# Editing a minibinder against nucleoside diphosphate kinase regulator

Our target was the nucleoside diphosphate kinase regulator from Burkholderiales.

Target sequence: MNHITNSFRVLNELDHVRIDRLLSRKGQAGDTLNELLDDADIVPPRQVPGDVVTMYTRVIVLDLADGAQRTLTLCYPEDADASAGFVSVLSPIGTALLGRRAGEETQWTTPTGAVQRLRIVELLFQPEASGDYTR

Starting binder sequence: SNVLQGLVNGVVIMLRHLYRSFGVSREEALKRAREMALNMIRAYLLASGKLGEVSEEEIEKMADEIAERVKEKLEEYFANQ

Co-folded model of the target and the binder:
Amino acid sequence: MNHITNSFRVLNELDHVRIDRLLSRKGQAGDTLNELLDDADIVPPRQVPGDVVTMYTRVIVLDLADGAQRTLTLCYPEDADASAGFVSVLSPIGTALLGRRAGEETQWTTPTGAVQRLRIVELLFQPEASGDYTR
Amino acid sequence: SNVLQGLVNGVVIMLRHLYRSFGVSREEALKRAREMALNMIRAYLLASGKLGEVSEEEIEKMADEIAERVKEKLEEYFANQ
Repeated sequence: MNHITNSFRVLNELDHVRIDRLLSRKGQAGDTLNELLDDADIVPPRQVPGDVVTMYTRVIVLDLADGAQRTLTLCYPEDADASAGFVSVLSPIGTALLGRRAGEETQWTTPTGAVQRLRIVELLFQPEASGDYTR
Repeated sequence: SNVLQGLVNGVVIMLRHLYRSFGVSREEALKRAREMALNMIRAYLLASGKLGEVSEEEIEKMADEIAERVKEKLEEYFANQ
């Protein structure tokens, strides 16, 4: 198992290109999402394992502090909607989820500075698993 | 209600993504509206601890209503392409 802070993420090629365009690149140290993009394993959409949280994957997460479960969908900023559980990939929790797999734990920092830990319990919908086979 | 509208919007967003990025045709996106609605309803009920408290008949009726609204929104989106 990868060390919690050093595990590689899996991204499909389309998501990598789109997120890269979304981010402004700097000539010095980048933010966490830029580093994620540089380190990720990039694969064709059809080769993404079915347990990877990709863009527009709907996922059940477990808050490890209080045992609460939440359903979230990872999305681009234009589709973010907290009431529907759509979280932007640019948010701390969205960045923490992108490219990780079911069964993994991750963490993020709340606006108040508290560190929250969560486990990815189950994927309810993954575009890569659903789109290519129903034409 | 706000819950119902959120489910409709979420289904629209997900089907639109499949259309734009994963080769799902306009016709196929419309055909999947009900299946996606069921998925979203069950996920909502699971997260709120209510999955065993709502009958299958009620879930099916919610899915029909959501799917109708989703198809309306998708057709509007497709007309503006």

Every structure and outcome here was predicted by computation, and none was checked by experiment.

## 1. R16Y and R20E

We began with R16Y and R20E, in the binder's first helix, which together probably impaired binding severely. The two arginines had formed salt bridges with the target's Asp79 and Glu78, respectively, and without them the binder could not be placed reliably. Losing both positive charges, and adding a negative one, plausibly suited this acidic patch poorly. The starting design remained the current lead.

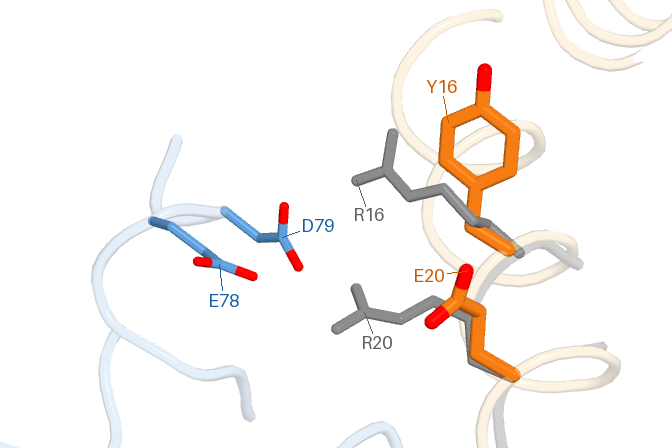
R16Y and R20E are laid onto the earlier pose, with old side chains gray, new ones orange, and target residues Glu78 and Asp79 blue. Only one of the repeated predictions is pictured each time, with dashes for its possible hydrogen bonds; the description keeps to bonds found in a majority of the models.

## 2. G10Y

With G10Y applied to the first helix, binding was presumably reduced. Glycine had only grazed the target's Phe86, whereas tyrosine rested against both Phe86 and Arg58. Notice that more contact brought no benefit; the contacts alone did not explain the decline.

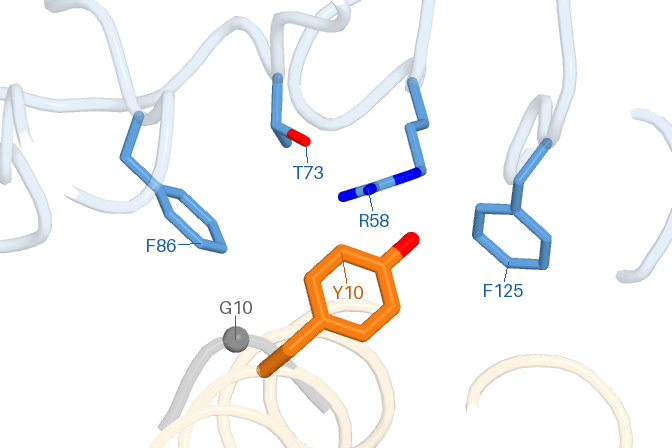
G10Y is shown with target residues Arg58, Thr73, Phe86 and Phe125.

## 3. M40V

For M40V, in the second helix, the predicted change in binding was essentially none. Valine leaned on the target's Arg58 as methionine had, and binder Ala43 picked up target Thr71. A smaller hydrophobic residue seemed adequate here, but the edit was not kept.

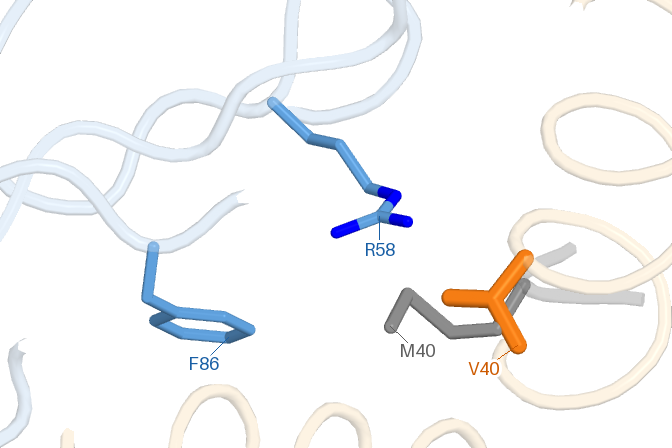
M40V appears beside the target's Arg58 and Phe86.

## 4. M14D and H17W

The computed result for M14D with H17W, both in the first helix, was much weaker binding. The methionine had touched target Phe86 and Phe125, and the histidine target Tyr56 and Pro127. The mutant had no dependable pose. A charge among aromatic rings may have been costly, although the bulky tryptophan could also have contributed.

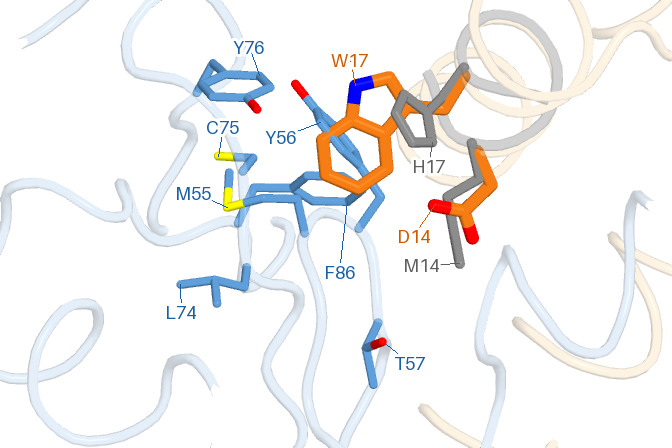
M14D and H17W are overlaid on the earlier pose, near target Met55, Tyr56, Tyr76 and Phe86.

## 5. F22Y and E28Y

According to the prediction, the mutant carrying F22Y and E28Y bound worse than the current lead. In the binder's loop, Phe22 had rested on target Pro127 and Glu128. Tyrosine gave up the proline, hydrogen-bonded to target Asn12 and Glu128, and touched Leu14, Pro45 and Tyr133.

In the second helix, binder Glu28 had lacked a steady partner, while its replacement reached target Asp132 and hydrogen-bonded to the Ser130 backbone. These richer contacts left the loss unexplained.

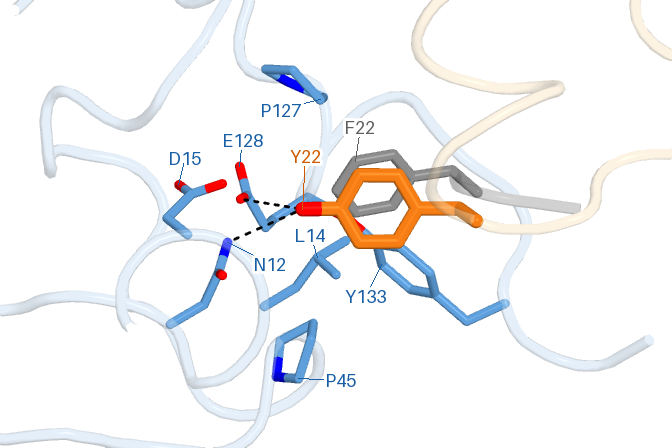
F22Y is shown among target residues including Asn12, Leu14, Pro127 and Glu128.

## 6. I13T

Following I13T, in the first helix, the modelled complex showed impaired binding. Threonine kept isoleucine's target partners, Tyr56, Asp79 and Phe86. We might infer that a smaller, more polar side chain fitted the two rings less well.

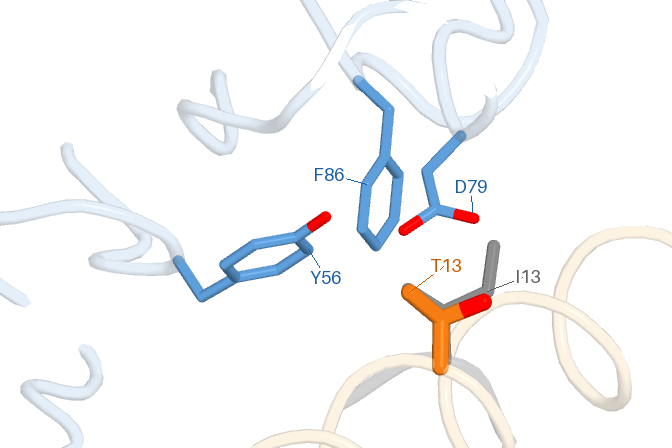
I13T appears with target Tyr56, Asp79 and Phe86.

## 7. S21E and R32H

S21E and R32H together probably impaired binding. In the first helix, glutamate replaced serine's hydrogen bond to target Arg18 with a salt bridge. In the second, histidine lost arginine's hydrogen bond to the target's Ser130 backbone and found no lasting partner. That loss may have outweighed both the bridge and a new contact between binder Ala43 and target Thr71, but the edits were never separated.

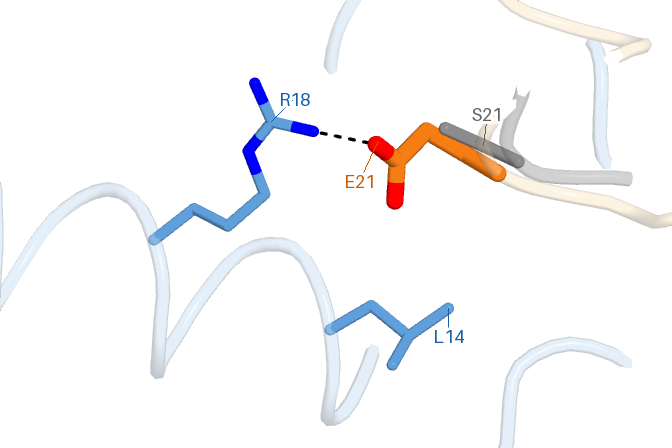
S21E is shown beside target Leu14 and Arg18.

## 8. M14W and H17Q

With M14W and H17Q applied, binding was presumably much reduced. The original residues had covered the target's Phe86, Phe125, Tyr56 and Pro127; their replacements gave no trustworthy arrangement. Tryptophan was perhaps too large for methionine's place, though glutamine also removed a ring from the interface.

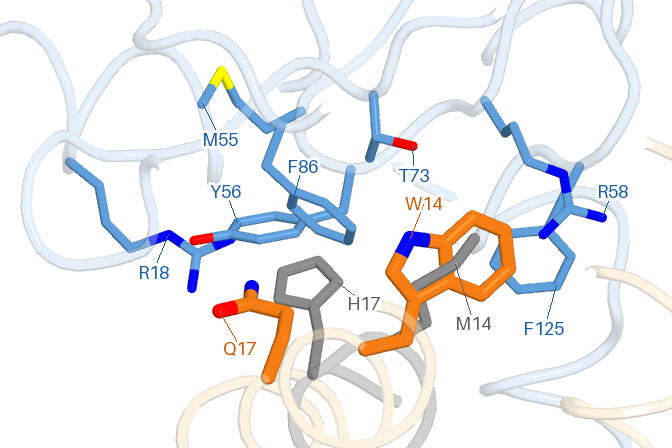
M14W and H17Q appear with target residues including Tyr56, Arg58, Phe86 and Phe125.

## 9. I13L

For I13L, the predicted change in binding was a decrease. Leucine held on to target Asp79 and Phe86 but lost Tyr56, while binder Phe22 gained target Pro45. Taken with the threonine mutant, this suggested that isoleucine's particular shape mattered.

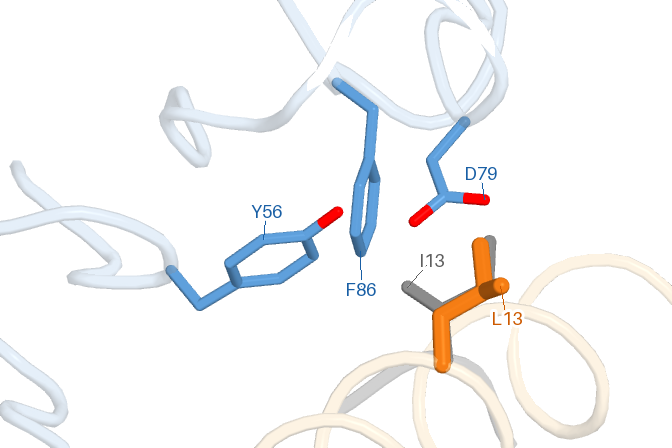
I13L is shown with the target's Tyr56, Asp79 and Phe86.

## 10. H17Y and F22R

Computation gave much tighter binding for H17Y with F22R, and this mutant became the current lead. The pose shifted. Binder Tyr17 kept histidine's contact with target Tyr56 but left Pro127. In the loop, arginine lay against target Leu14, Pro127 and Asp132, formed salt bridges with Asp15 and Glu128, and hydrogen-bonded to the Asp132 backbone.

Elsewhere, binder Leu18 reached target Asp132, and binder Arg32 traded its bond to target Ser130 for a salt bridge with that same aspartate. Binder Ala47 met target Arg70, while binder Ile13 lost target Tyr56.

Why might this have helped? Arginine offered a long stalk for packing and a positive tip for acids that phenylalanine could not pair with. Still, neither edit was tested alone, so the credit belonged to the pair.

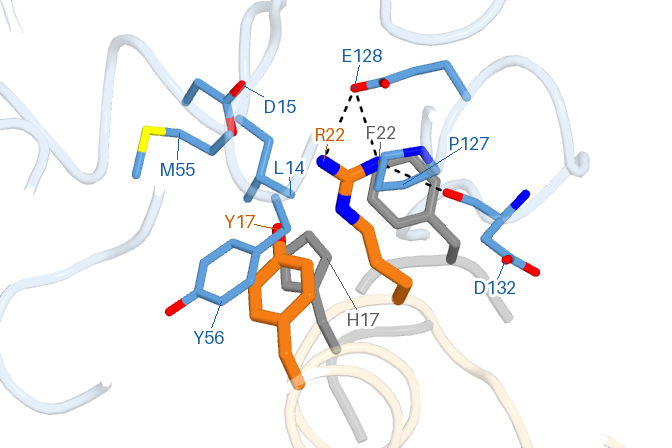
H17Y and F22R appear with target residues including Asp15, Tyr56, Pro127, Glu128 and Asp132.

## 11. M36F

According to the prediction, the M36F mutant bound far worse than the current lead. From the second helix, methionine had pressed against target Phe125; with phenylalanine, no convincing pose emerged. A rigid ring perhaps could not fit where a flexible chain had.

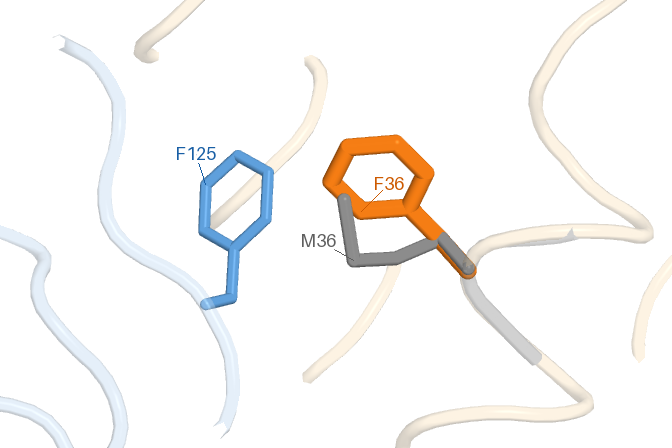
M36F is laid onto the earlier pose beside target Phe125.

## 12. M14N and L18Y

Following M14N and L18Y, both in the first helix, predicted binding was sharply impaired. In the current lead, the methionine touched target Tyr56, Phe86 and Phe125, and the leucine target Phe125, Pro127 and Asp132. The mutant's placement was uncertain. Added polarity, added bulk, or both could have disrupted this largely hydrophobic patch.

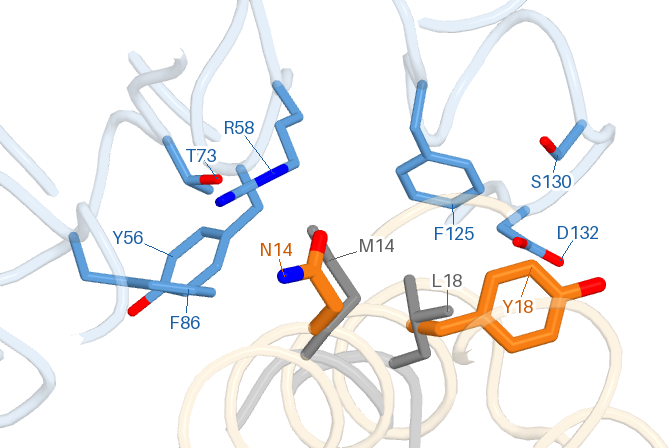
M14N and L18Y are overlaid on the earlier pose, near target Tyr56, Phe86, Phe125 and Asp132.

## 13. M14E and R22Q

M14E with R22Q probably impaired binding greatly, and left no reliable pose to inspect. Glutamate put a charge where methionine had met the target's aromatic rings, while glutamine removed the charge that had paired with target Asp15 and Glu128. Either might have been damaging.

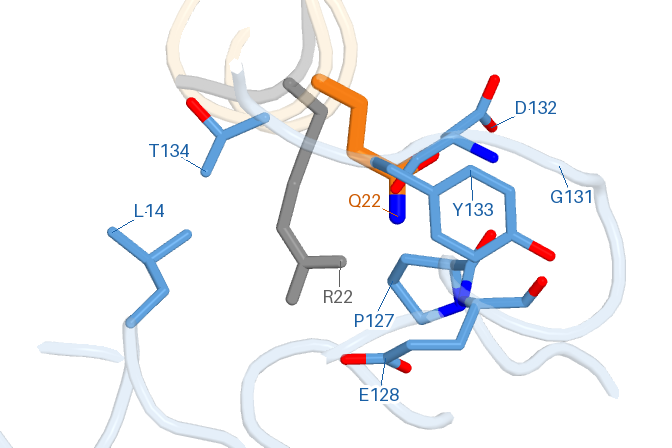
R22Q is laid onto the earlier pose among target residues including Leu14, Pro127, Glu128 and Asp132.

## 14. M14I

With M14I applied, binding was presumably far weaker. Here we saw this position changed alone. Isoleucine retained target Phe86 and Phe125 but lost Tyr56, and binder Arg22 came close to the similarly charged target Arg18. Hydrophobicity was apparently not enough: methionine's slender reach seemed important, consistent with every other replacement there.

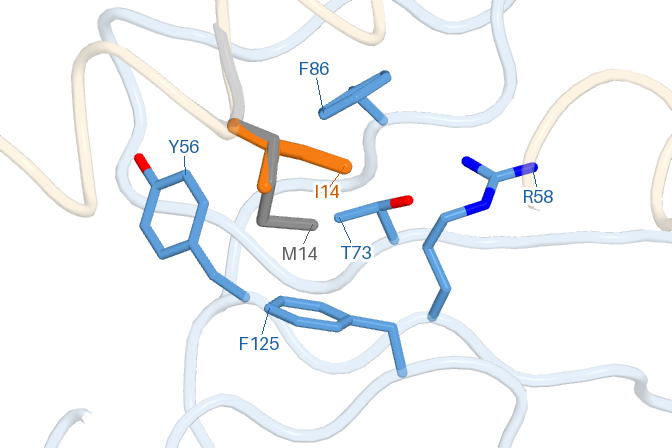
M14I is shown with target Tyr56, Arg58, Thr73, Phe86 and Phe125.

## 15. N9Y

For N9Y, in the first helix, the predicted change in binding was a large decrease. Asparagine's hydrogen bond to target Asp81 gave way to simple packing against Asp81 and Ala84. Further along, binder Ser21 switched to a backbone hydrogen bond with target Arg18, and binder Arg22 approached that positive residue. The lost bond and the repulsion may both have counted.

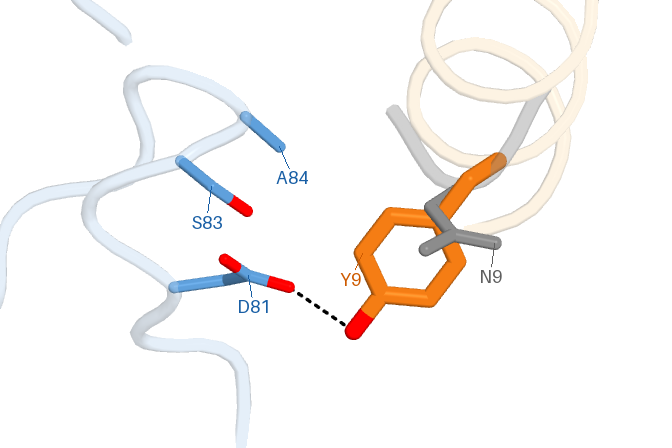
N9Y appears beside target Asp81, Ser83 and Ala84.

## 16. A47V

The computed result for A47V, in the second helix, was tighter binding, and the edit joined the current lead. Alanine had touched target Gln69 and Arg70; valine kept both and added Ile60, which binder Leu46 released. Binder Tyr17 also gained target Tyr76. Valine's two extra carbons plausibly filled space against the target's strands.

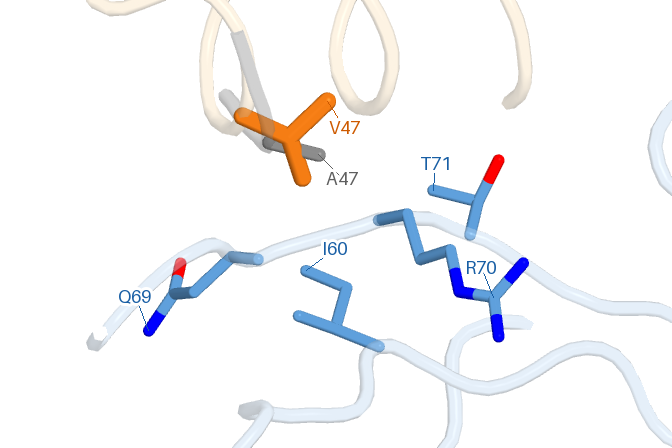
A47V is shown with target Ile60, Gln69, Arg70 and Thr71.

## 17. R20L

The prediction had the R20L mutant binding far worse than the current lead. A backbone hydrogen bond with target Arg135 disappeared, and leucine made no consistent contact. Binder Tyr19 gained a hydrogen bond to target Asp132, but binder Arg22, now touching target Arg135, lost target Leu14 and the Asp15 salt bridge. The damage seemed to spread from helix to loop.

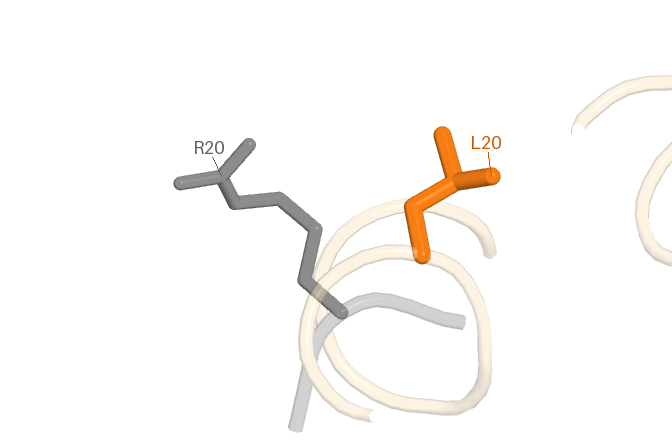
R20L is shown with no target residue near enough to draw.

## 18. G6K and Y17W

Following G6K and Y17W, both in the first helix, the modelled complex showed greatly impaired binding. Glycine had brushed target Ser83 and Ala84, and lysine settled against Ser83. Tryptophan kept target Tyr56 but exchanged Tyr76 for Pro127, which binder Leu18 and Arg22 both lost. Binder Ala43 also left target Leu124. The larger ring may have displaced its neighbours, although the lysine could not be cleared of blame.

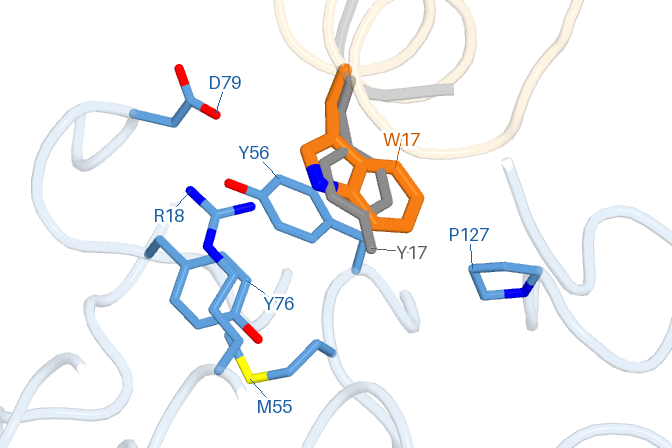
Y17W appears with target residues including Tyr56, Tyr76 and Pro127.

## What the target wanted

The best design carried H17Y, F22R and A47V, and was predicted to bind far better than the start, with a confidently modelled interface.

Final binder sequence: SNVLQGLVNGVVIMLRYLYRSRGVSREEALKRAREMALNMIRAYLLVSGKLGEVSEEEIEKMADEIAERVKEKLEEYFANQ

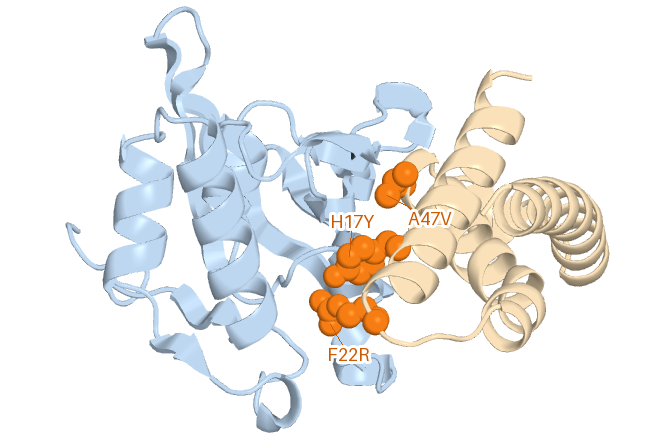
The whole final complex is shown with the target pale blue, the binder pale orange, and the changed side chains as orange spheres.

So what did the predictions favor? At the centre, they favored closely fitted hydrophobic side chains: binder Met14 against target Tyr56, Phe86 and Phe125, flanked by binder Ile13, Leu18 and Met36. They favored binder Tyr17 and Arg22 as a pair, the ring against target Tyr56 and Tyr76, and the charge reaching target Asp15 and Glu128. Valine suited binder position 47, beside target Ile60, and was tolerated at position 40.

Around that core, they favored keeping the binder's polar Asn9 and Arg20. Its Arg16 and Arg32 paired with target Asp79 and Asp132, though neither was tested alone. The predictions argued against replacing binder Met14, stripping positive charge near the target's acids, and putting large rings at binder positions 9, 10 or 36, even where a ring added contacts.